# Side-chain replacements in a minibinder against a Vibrionaceae antitoxin-like protein

The target was an Antitoxin Xre/MbcA/ParS-like toxin-binding domain-containing protein from Vibrionaceae, or possibly one domain of it. The binding site lay toward its C-terminus, across a helical surface bearing aromatic residues and the adjoining loops.

Target sequence: MYAEQLVSLGLVKKGQVINQDTELDIIRHGLSVKHARKVMKDMAMSSGEWVGLIGLSPRSLQRKSDTDLLTPSQSEKTLAIRRVVDLAVDYYGSRPVALDWLKTPQVAFGGKAAVDYLDTNTGIQYVETILNRLMHGMTA

Starting 93-residue minibinder: GREAMLEEGLEIIQEAIFVKMALLLAEGTYNPEDLFEAKRRGAEAAKTPEGLKAYLEEQLRELEEAAARIKETKAERHAIARARRFLRWLDSQ

The two are predicted to dock like this:
Amino acid sequence: MYAEQLVSLGLVKKGQVINQDTELDIIRHGLSVKHARKVMKDMAMSSGEWVGLIGLSPRSLQRKSDTDLLTPSQSEKTLAIRRVVDLAVDYYGSRPVALDWLKTPQVAFGGKAAVDYLDTNTGIQYVETILNRLMHGMTA
Amino acid sequence: GREAMLEEGLEIIQEAIFVKMALLLAEGTYNPEDLFEAKRRGAEAAKTPEGLKAYLEEQLRELEEAAARIKETKAERHAIARARRFLRWLDSQ
């Protein structure tokens, strides 16, 4: 995840040194519910959509305060999903179009949408692989 | 085969549509109904080689025109090149 995005989400301070451990430390600490809501709102996902992607129930979310922490696993998945969306935005140059792409059924995803793959780490990696191929011109 | 060719063509059409709509949004002329209709027309066109070719040529022209008006990005270059390669291959069959 780019330093700009980490600063925008309030996960690091502007000008903070970012190294290979920065995101790992954030994940191990756990994202607050407030930060997770911001990540998902920036992706135009409803709470019903994103809680299912990261293995949280709507009932569990209702019981949490903004300062409560997600588990490391839920936090890692949240940031991985955001990274996928950021790659698509970088490729298309438009957040609304990238979000529409994410939700549109496509041949590359066997007639499903990319978003249908984001509930597992394997699926997230597959979507990243497709985007990286597009960005480097590795097409059929 | 024929089915694989139509599937590849539809994938190329969909990419061209997304890239074109990103340019139109930057220009302030984006309409969600146009994106929905363009995707529907692409799926219908891709049922035959003739329909696929005609629709891809239309989308490529529109993408090239939009790219000439607006700053070109990697996405536009890739989508244009992919469409042109596929159309050349179709013409060689």
């Amino acid at each position: 995840m780019y330093a700009e995005q980490l600063v925008s989400l309030g996960l690091v301070k502007k000008g903070q040194v970012i190294n290979q451990d920065t995101e790992l430390d954030i994940i191990r600490h756990g994202l607050s519910v407030k930060h997770a809501r911001k990540v998902m709102k920036d992706m135009a996902m409803s709470s019903g959509e994103w809680v299912g992607l990261i293995g949280l129930s709507p009932r569990s979310l209702q019981r949490k305060s903004d300062t409560d922490l997600l588990t490391p696993s839920q936090s890692e998945k949240t940031l991985a999903i955001r990274r996928v969306v950021d790659l698509a935005v970088d490729y298309y140059g438009s957040r609304p179009v990238a979000l529409d792409w994410l939700k549109t059924p496509q041949v590359a995803f066997g007639g499903k949408a990319a978003v249908d793959y984001l509930d597992t780490n394997t699926g997230i990696q597959y979507v990243e692989t497709i985007l990286n191929r597009l960005m480097h011109g590795m097409t059929a | 085969g024929r089915e694989a060719m139509l599937e590849e063509g539809l994938e190329i059409i969909q990419e061209a549509i997304f890239v074109k709509m990103a340019l139109l949004l930057a220009e302030g002329t984006y309409n969600p109904e146009d994106l929905f209709e363009a995707k529907r027309r692409g799926a219908e066109a891709a049922k035959t080689p003739e329909g696929l070719k005609a629709y891809l040529e239309e989308q490529l022209r529109e993408l090239e025109e939009a790219a000439a008006r607006i700053k070109e990005t990697k996405a536009e270059r890739h989508a244009i090149a992919r469409a042109r390669r596929f159309l050349r291959w179709l013409d060689s069959q």

All structures and binding outcomes described here were computed, and none came from an assay. Each candidate was made from, and compared with, the best design so far, called the incumbent, which changed only where stated.

## The target's tyrosine pair and its surroundings

The first candidate, H78L, was predicted to bind more loosely than the starting design. H78, on binder helix 4, had rested against target G137, whereas the leucine form could not be placed confidently on the target. A polar ring may have suited that loop better in this setting.

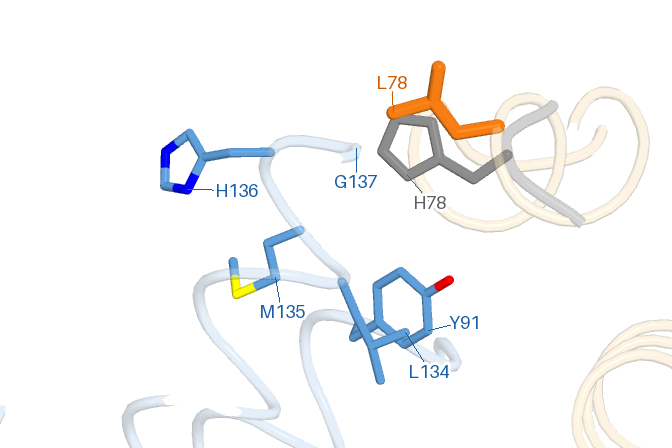
H78L overlaid on the incumbent's pose, with the old side chain gray, the new one orange and target Y91 and L134 to G137 blue. Dashes in these pictures mark polar contacts in a single prediction; the text counts only contacts that most of the models share.

E15K+L35A brought a predicted loss of affinity and no reliable pose. On binder helix 1, E15 had packed against and hydrogen-bonded to target Y91 and Y92, while L35 on helix 2 had touched target D100. Lysine cannot accept hydrogen bonds from tyrosine hydroxyls and alanine has little reach, so either replacement could have contributed.

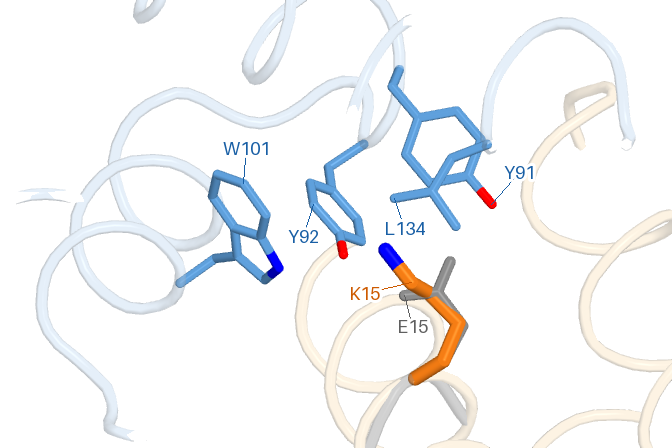
E15K overlaid on the incumbent's pose, beside target Y91, Y92, W101 and L134.

Relative to the incumbent, M21F was expected to bind about the same and was not retained. Methionine and phenylalanine at this helix 1 position both only grazed target V97, so the ring apparently found no further surface to cover.

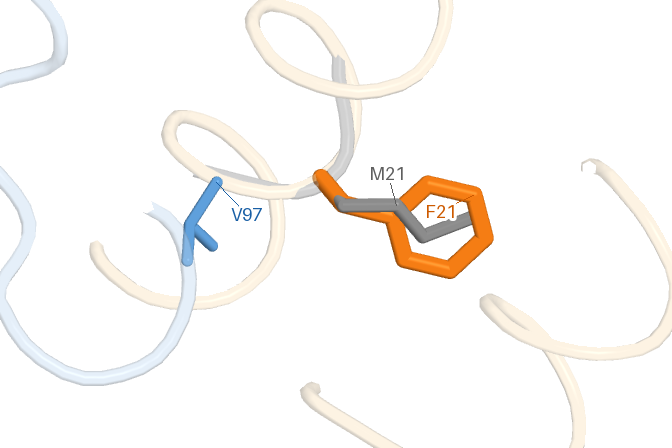
M21F beside target V97.

The A75L form was modelled as gripping the target less tightly. Alanine on binder helix 4 had sat against target Y91, and leucine left the complex poorly defined, perhaps because the space admitted little more than a methyl group.

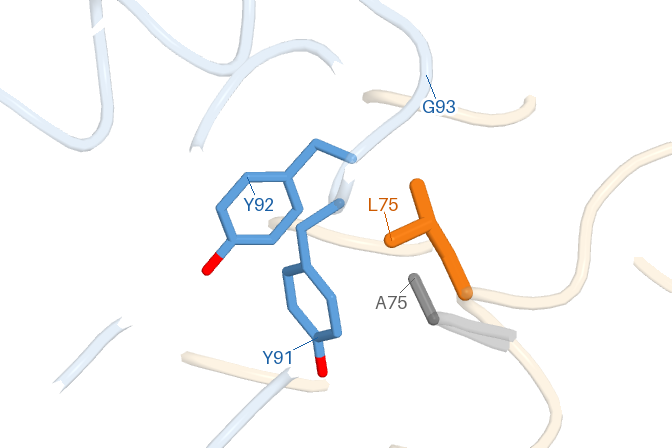
A75L overlaid on the incumbent's pose, beside target Y91, Y92 and G93.

L35E yielded a binder predicted to hold less firmly, with no dependable placement. Leucine had lain against target D100, so glutamate plausibly gave up that packing and brought two negative charges together.

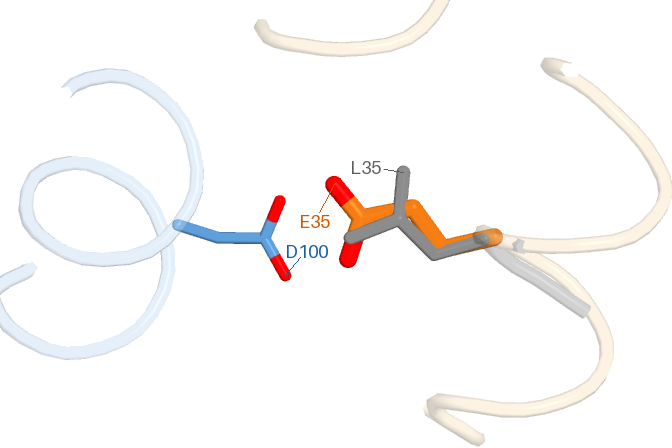
L35E overlaid on the incumbent's pose, beside target D100.

R82T made the design a poorer binder in the prediction. R82, on binder helix 4, had made no persistent target contact, and the threonine form had no trustworthy pose. The contacts did not explain this loss.

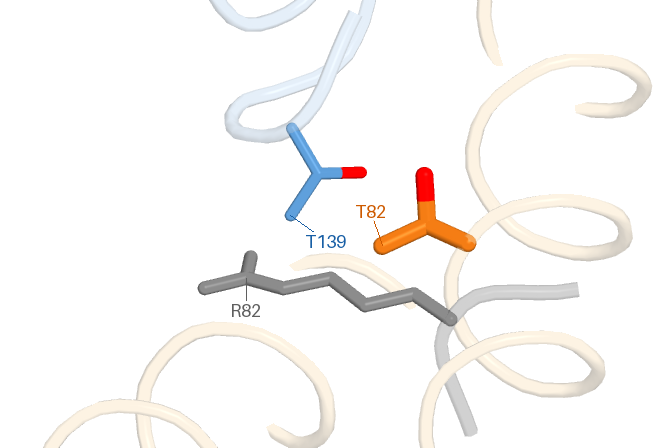
R82T near target T139.

## Binder helix 1 along the site

E7K+Q14V was computed to be looser than the incumbent, and no clear binding geometry emerged. Binder E7 had leaned on target V107, while Q14 had only brushed target P105, Q106 and V107. The charge reversal may have been unfavorable, or the β-branched valine may have destabilized helix 1, but neither was tested alone.

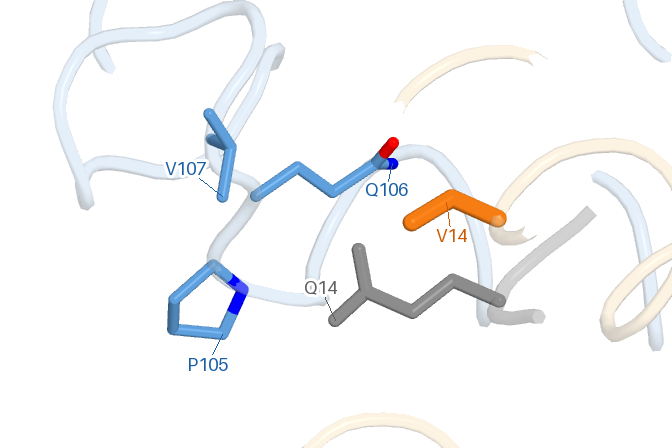
Q14V beside target P105, Q106 and V107.

For E15K+R82M, the prediction pointed to lower affinity, and the binder's position on the target was uncertain. The candidate lacked both the glutamate that had bonded to the target's tyrosines and an arginine without a steady partner, and the two effects could not be separated.

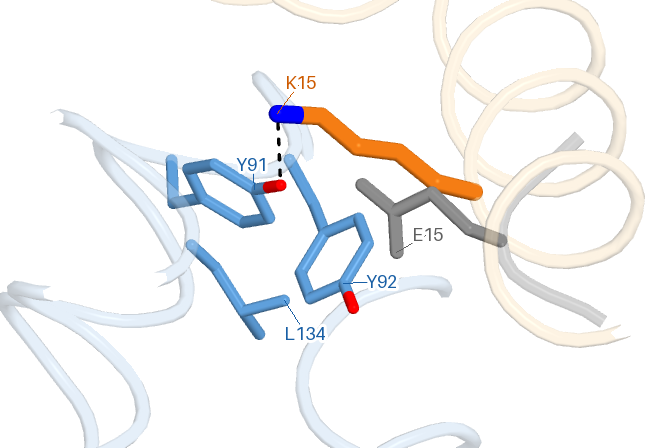
E15K beside target Y91, Y92 and L134.

Relative to the incumbent, E15M was expected to bind worse, and it could not be positioned reliably. Methionine is about as long as glutamate but lacks the carboxylate that had bonded to target Y91 and Y92. Together with both lysine candidates, this single replacement suggested that the tyrosines needed a good hydrogen-bond acceptor here.

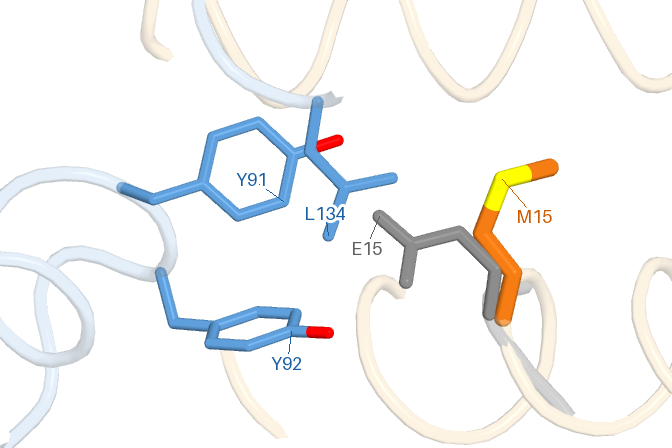
E15M overlaid on the incumbent's pose, beside target Y91, Y92 and L134.

The E7A form was predicted to grip the target more tightly and became the incumbent. Alanine lay against target V107 just as glutamate had, so no new partner accounted for the gain. A small, uncharged, helix-favoring residue may have suited the hydrophobic valine better, a reading also compatible with the poorer candidate that carried lysine here.

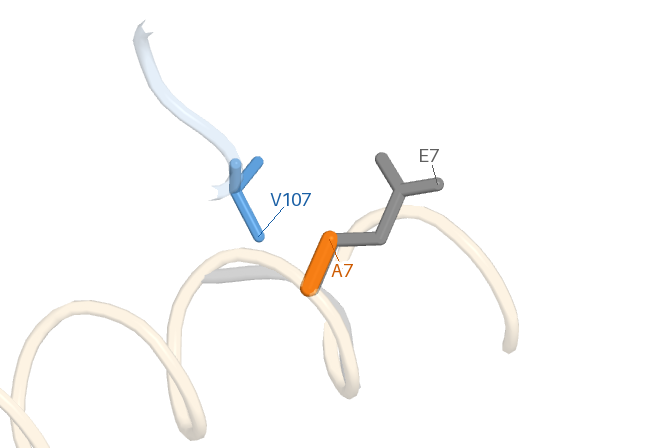
E7A beside target V107.

L25D yielded a binder modelled as holding far more firmly than the incumbent, and it was carried forward with E7A. Leucine, near the end of helix 1, had only skimmed target S94 and V97, whereas aspartate sat against S94 and hydrogen-bonded to it. A short carboxylate probably matched the serine better than a poorly buried hydrocarbon did. Binder A22 also gained contact with target Y92, and binder Y30 with target P96 and V97, although E15 lost its packing against target Y91. This end of the helix appeared to have settled closer to the target.

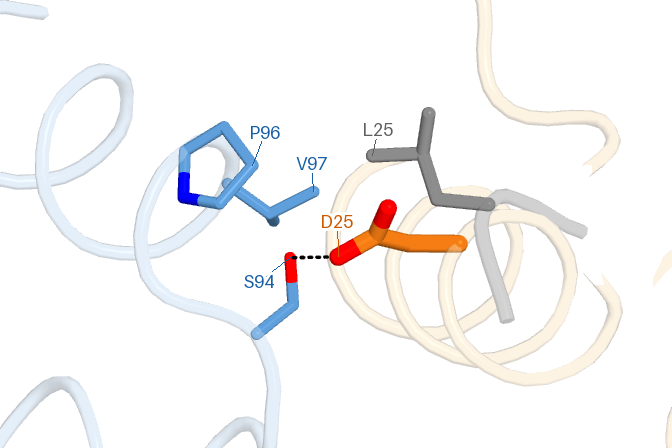
L25D beside target S94, P96 and V97.

## Binder helix 4 and the target's C-terminal tail

K74Y made the design a poorer binder in the computation. Lysine had scarcely reached target M135, while tyrosine lay against M135, H136 and G137 and hydrogen-bonded to the G137 backbone. These added contacts did not explain the loss, and showed that a larger footprint need not improve predicted binding.

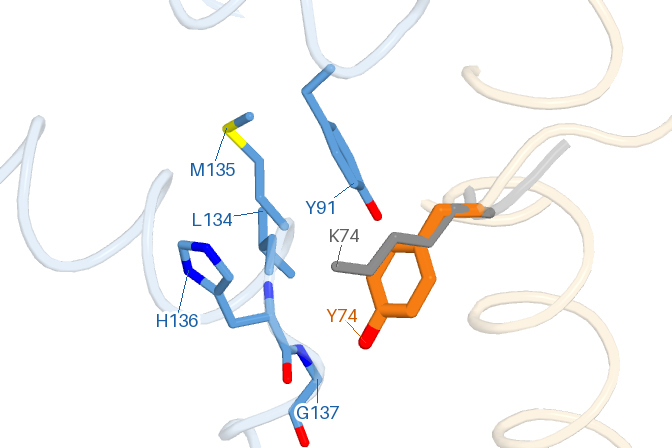
K74Y beside target Y91 and L134 to G137.

R85K was predicted to be on par with the incumbent and was not kept. Neither side chain engaged the target persistently, and the positive charge was conserved, so presumably little changed at the interface.

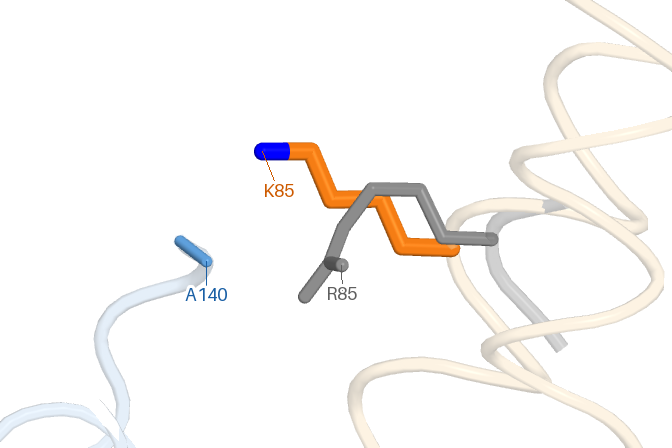
R85K near target A140.

A81E left the computed affinity about where it was and was set aside. Alanine had no lasting target partner and glutamate acquired none, which suggested that the new charge lay too far away to matter.

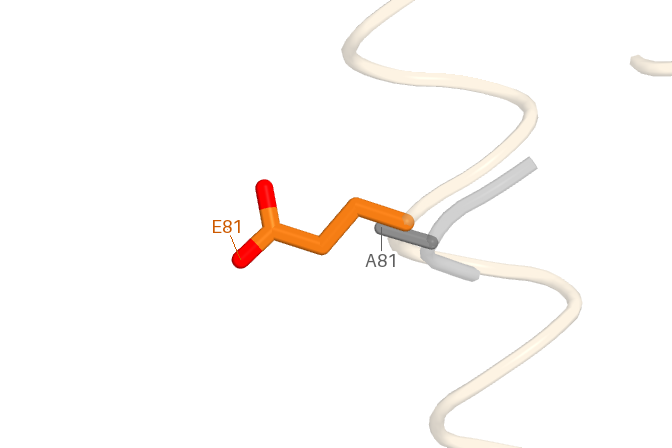
A81E, with no target residue close enough to be drawn.

## The target's central helix and the flanking contacts

Relative to the incumbent, F18M was expected to bind worse. The phenylalanine on binder helix 1 had touched target Y92, V97, D100, W101 and T104, of which methionine kept only V97 and W101. A flexible chain probably could not fill this partly aromatic surface as the broad ring had, and a new hydrogen bond from binder E11 to the target V107 backbone did not compensate.

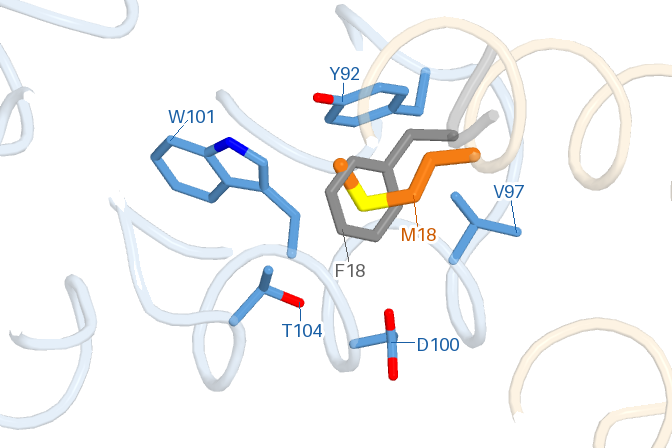
F18M among target Y92, V97, D100, W101 and T104.

The P32R+H78L form was modelled as gripping more tightly and became the incumbent. On binder helix 2, P32 had no regular target contact, whereas arginine lay against target D100 and formed a salt bridge with it. On helix 4, H78 had touched and hydrogen-bonded to target T139, and leucine instead met the hydrophobic target M135. Binder L10 and E11 gained packing against target V107, and E11 against A108 as well. Meanwhile, binder F18 lost contact with target V97 and D100, and binder K39 lost its salt bridge to D100.

Both new pairings were chemically reasonable, but neither replacement could be given the credit. H78L alone had been unfavorable in the starting design, where the histidine touched a different target residue. The arginine may have outweighed a continuing cost, or the leucine may have fitted better in the altered interface.

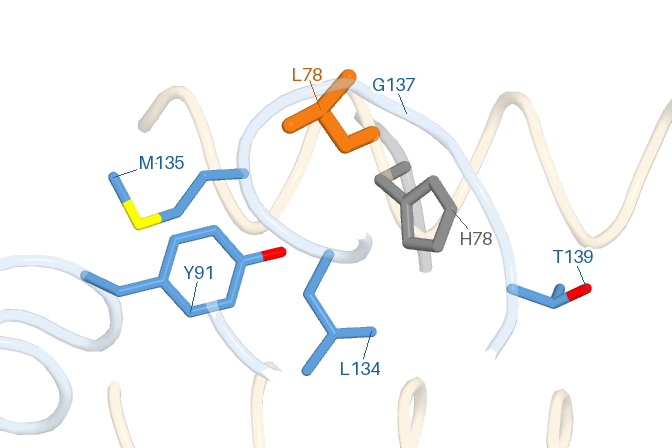
H78L beside target Y91, L134, M135, G137 and T139.

## The interface as a whole

The best design overall carried E7A+L25D+P32R+H78L. It was predicted to bind far better than the start, and its interface was modelled with confidence.

Final sequence: GREAMLAEGLEIIQEAIFVKMALLDAEGTYNREDLFEAKRRGAEAAKTPEGLKAYLEEQLRELEEAAARIKETKAERLAIARARRFLRWLDSQ

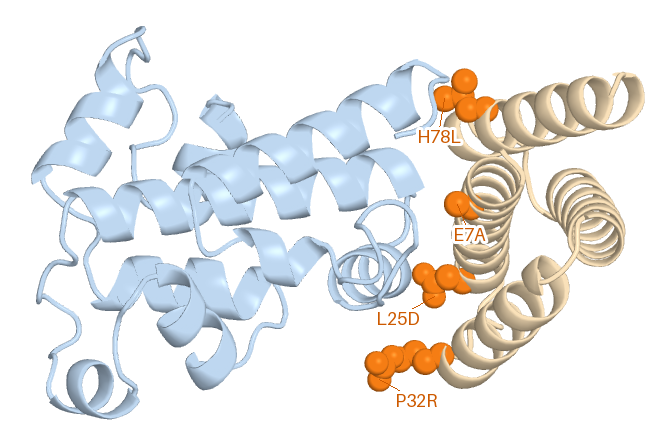
The final complex, with the target pale blue, the binder pale orange and the side chains that differ from the start as orange spheres.

The predictions favored a binder anchored by helix 1, with a carboxylate at position 15 for target Y91 and Y92, an aromatic ring at 18 against target Y92 and W101, and a short hydrogen-bonding aspartate at 25 for target S94. Alanine was preferred at binder position 7, near target V107, and at 75, against target Y91. On the flanks, arginine at 32 facing target D100 and leucine at 78 facing target M135 were favored as a pair. Binder K74 and R82, which both hydrogen-bonded to the target's C-terminal backbone in the final model, were better left in place.

The predictions disfavored removing the acceptor at binder position 15 or the ring at 18, placing an acid at 35 beside target D100, and adding bulk at 74 or 75. The replacements tried at 21, 81 and 85, which had little or no target contact, offered no expected advantage.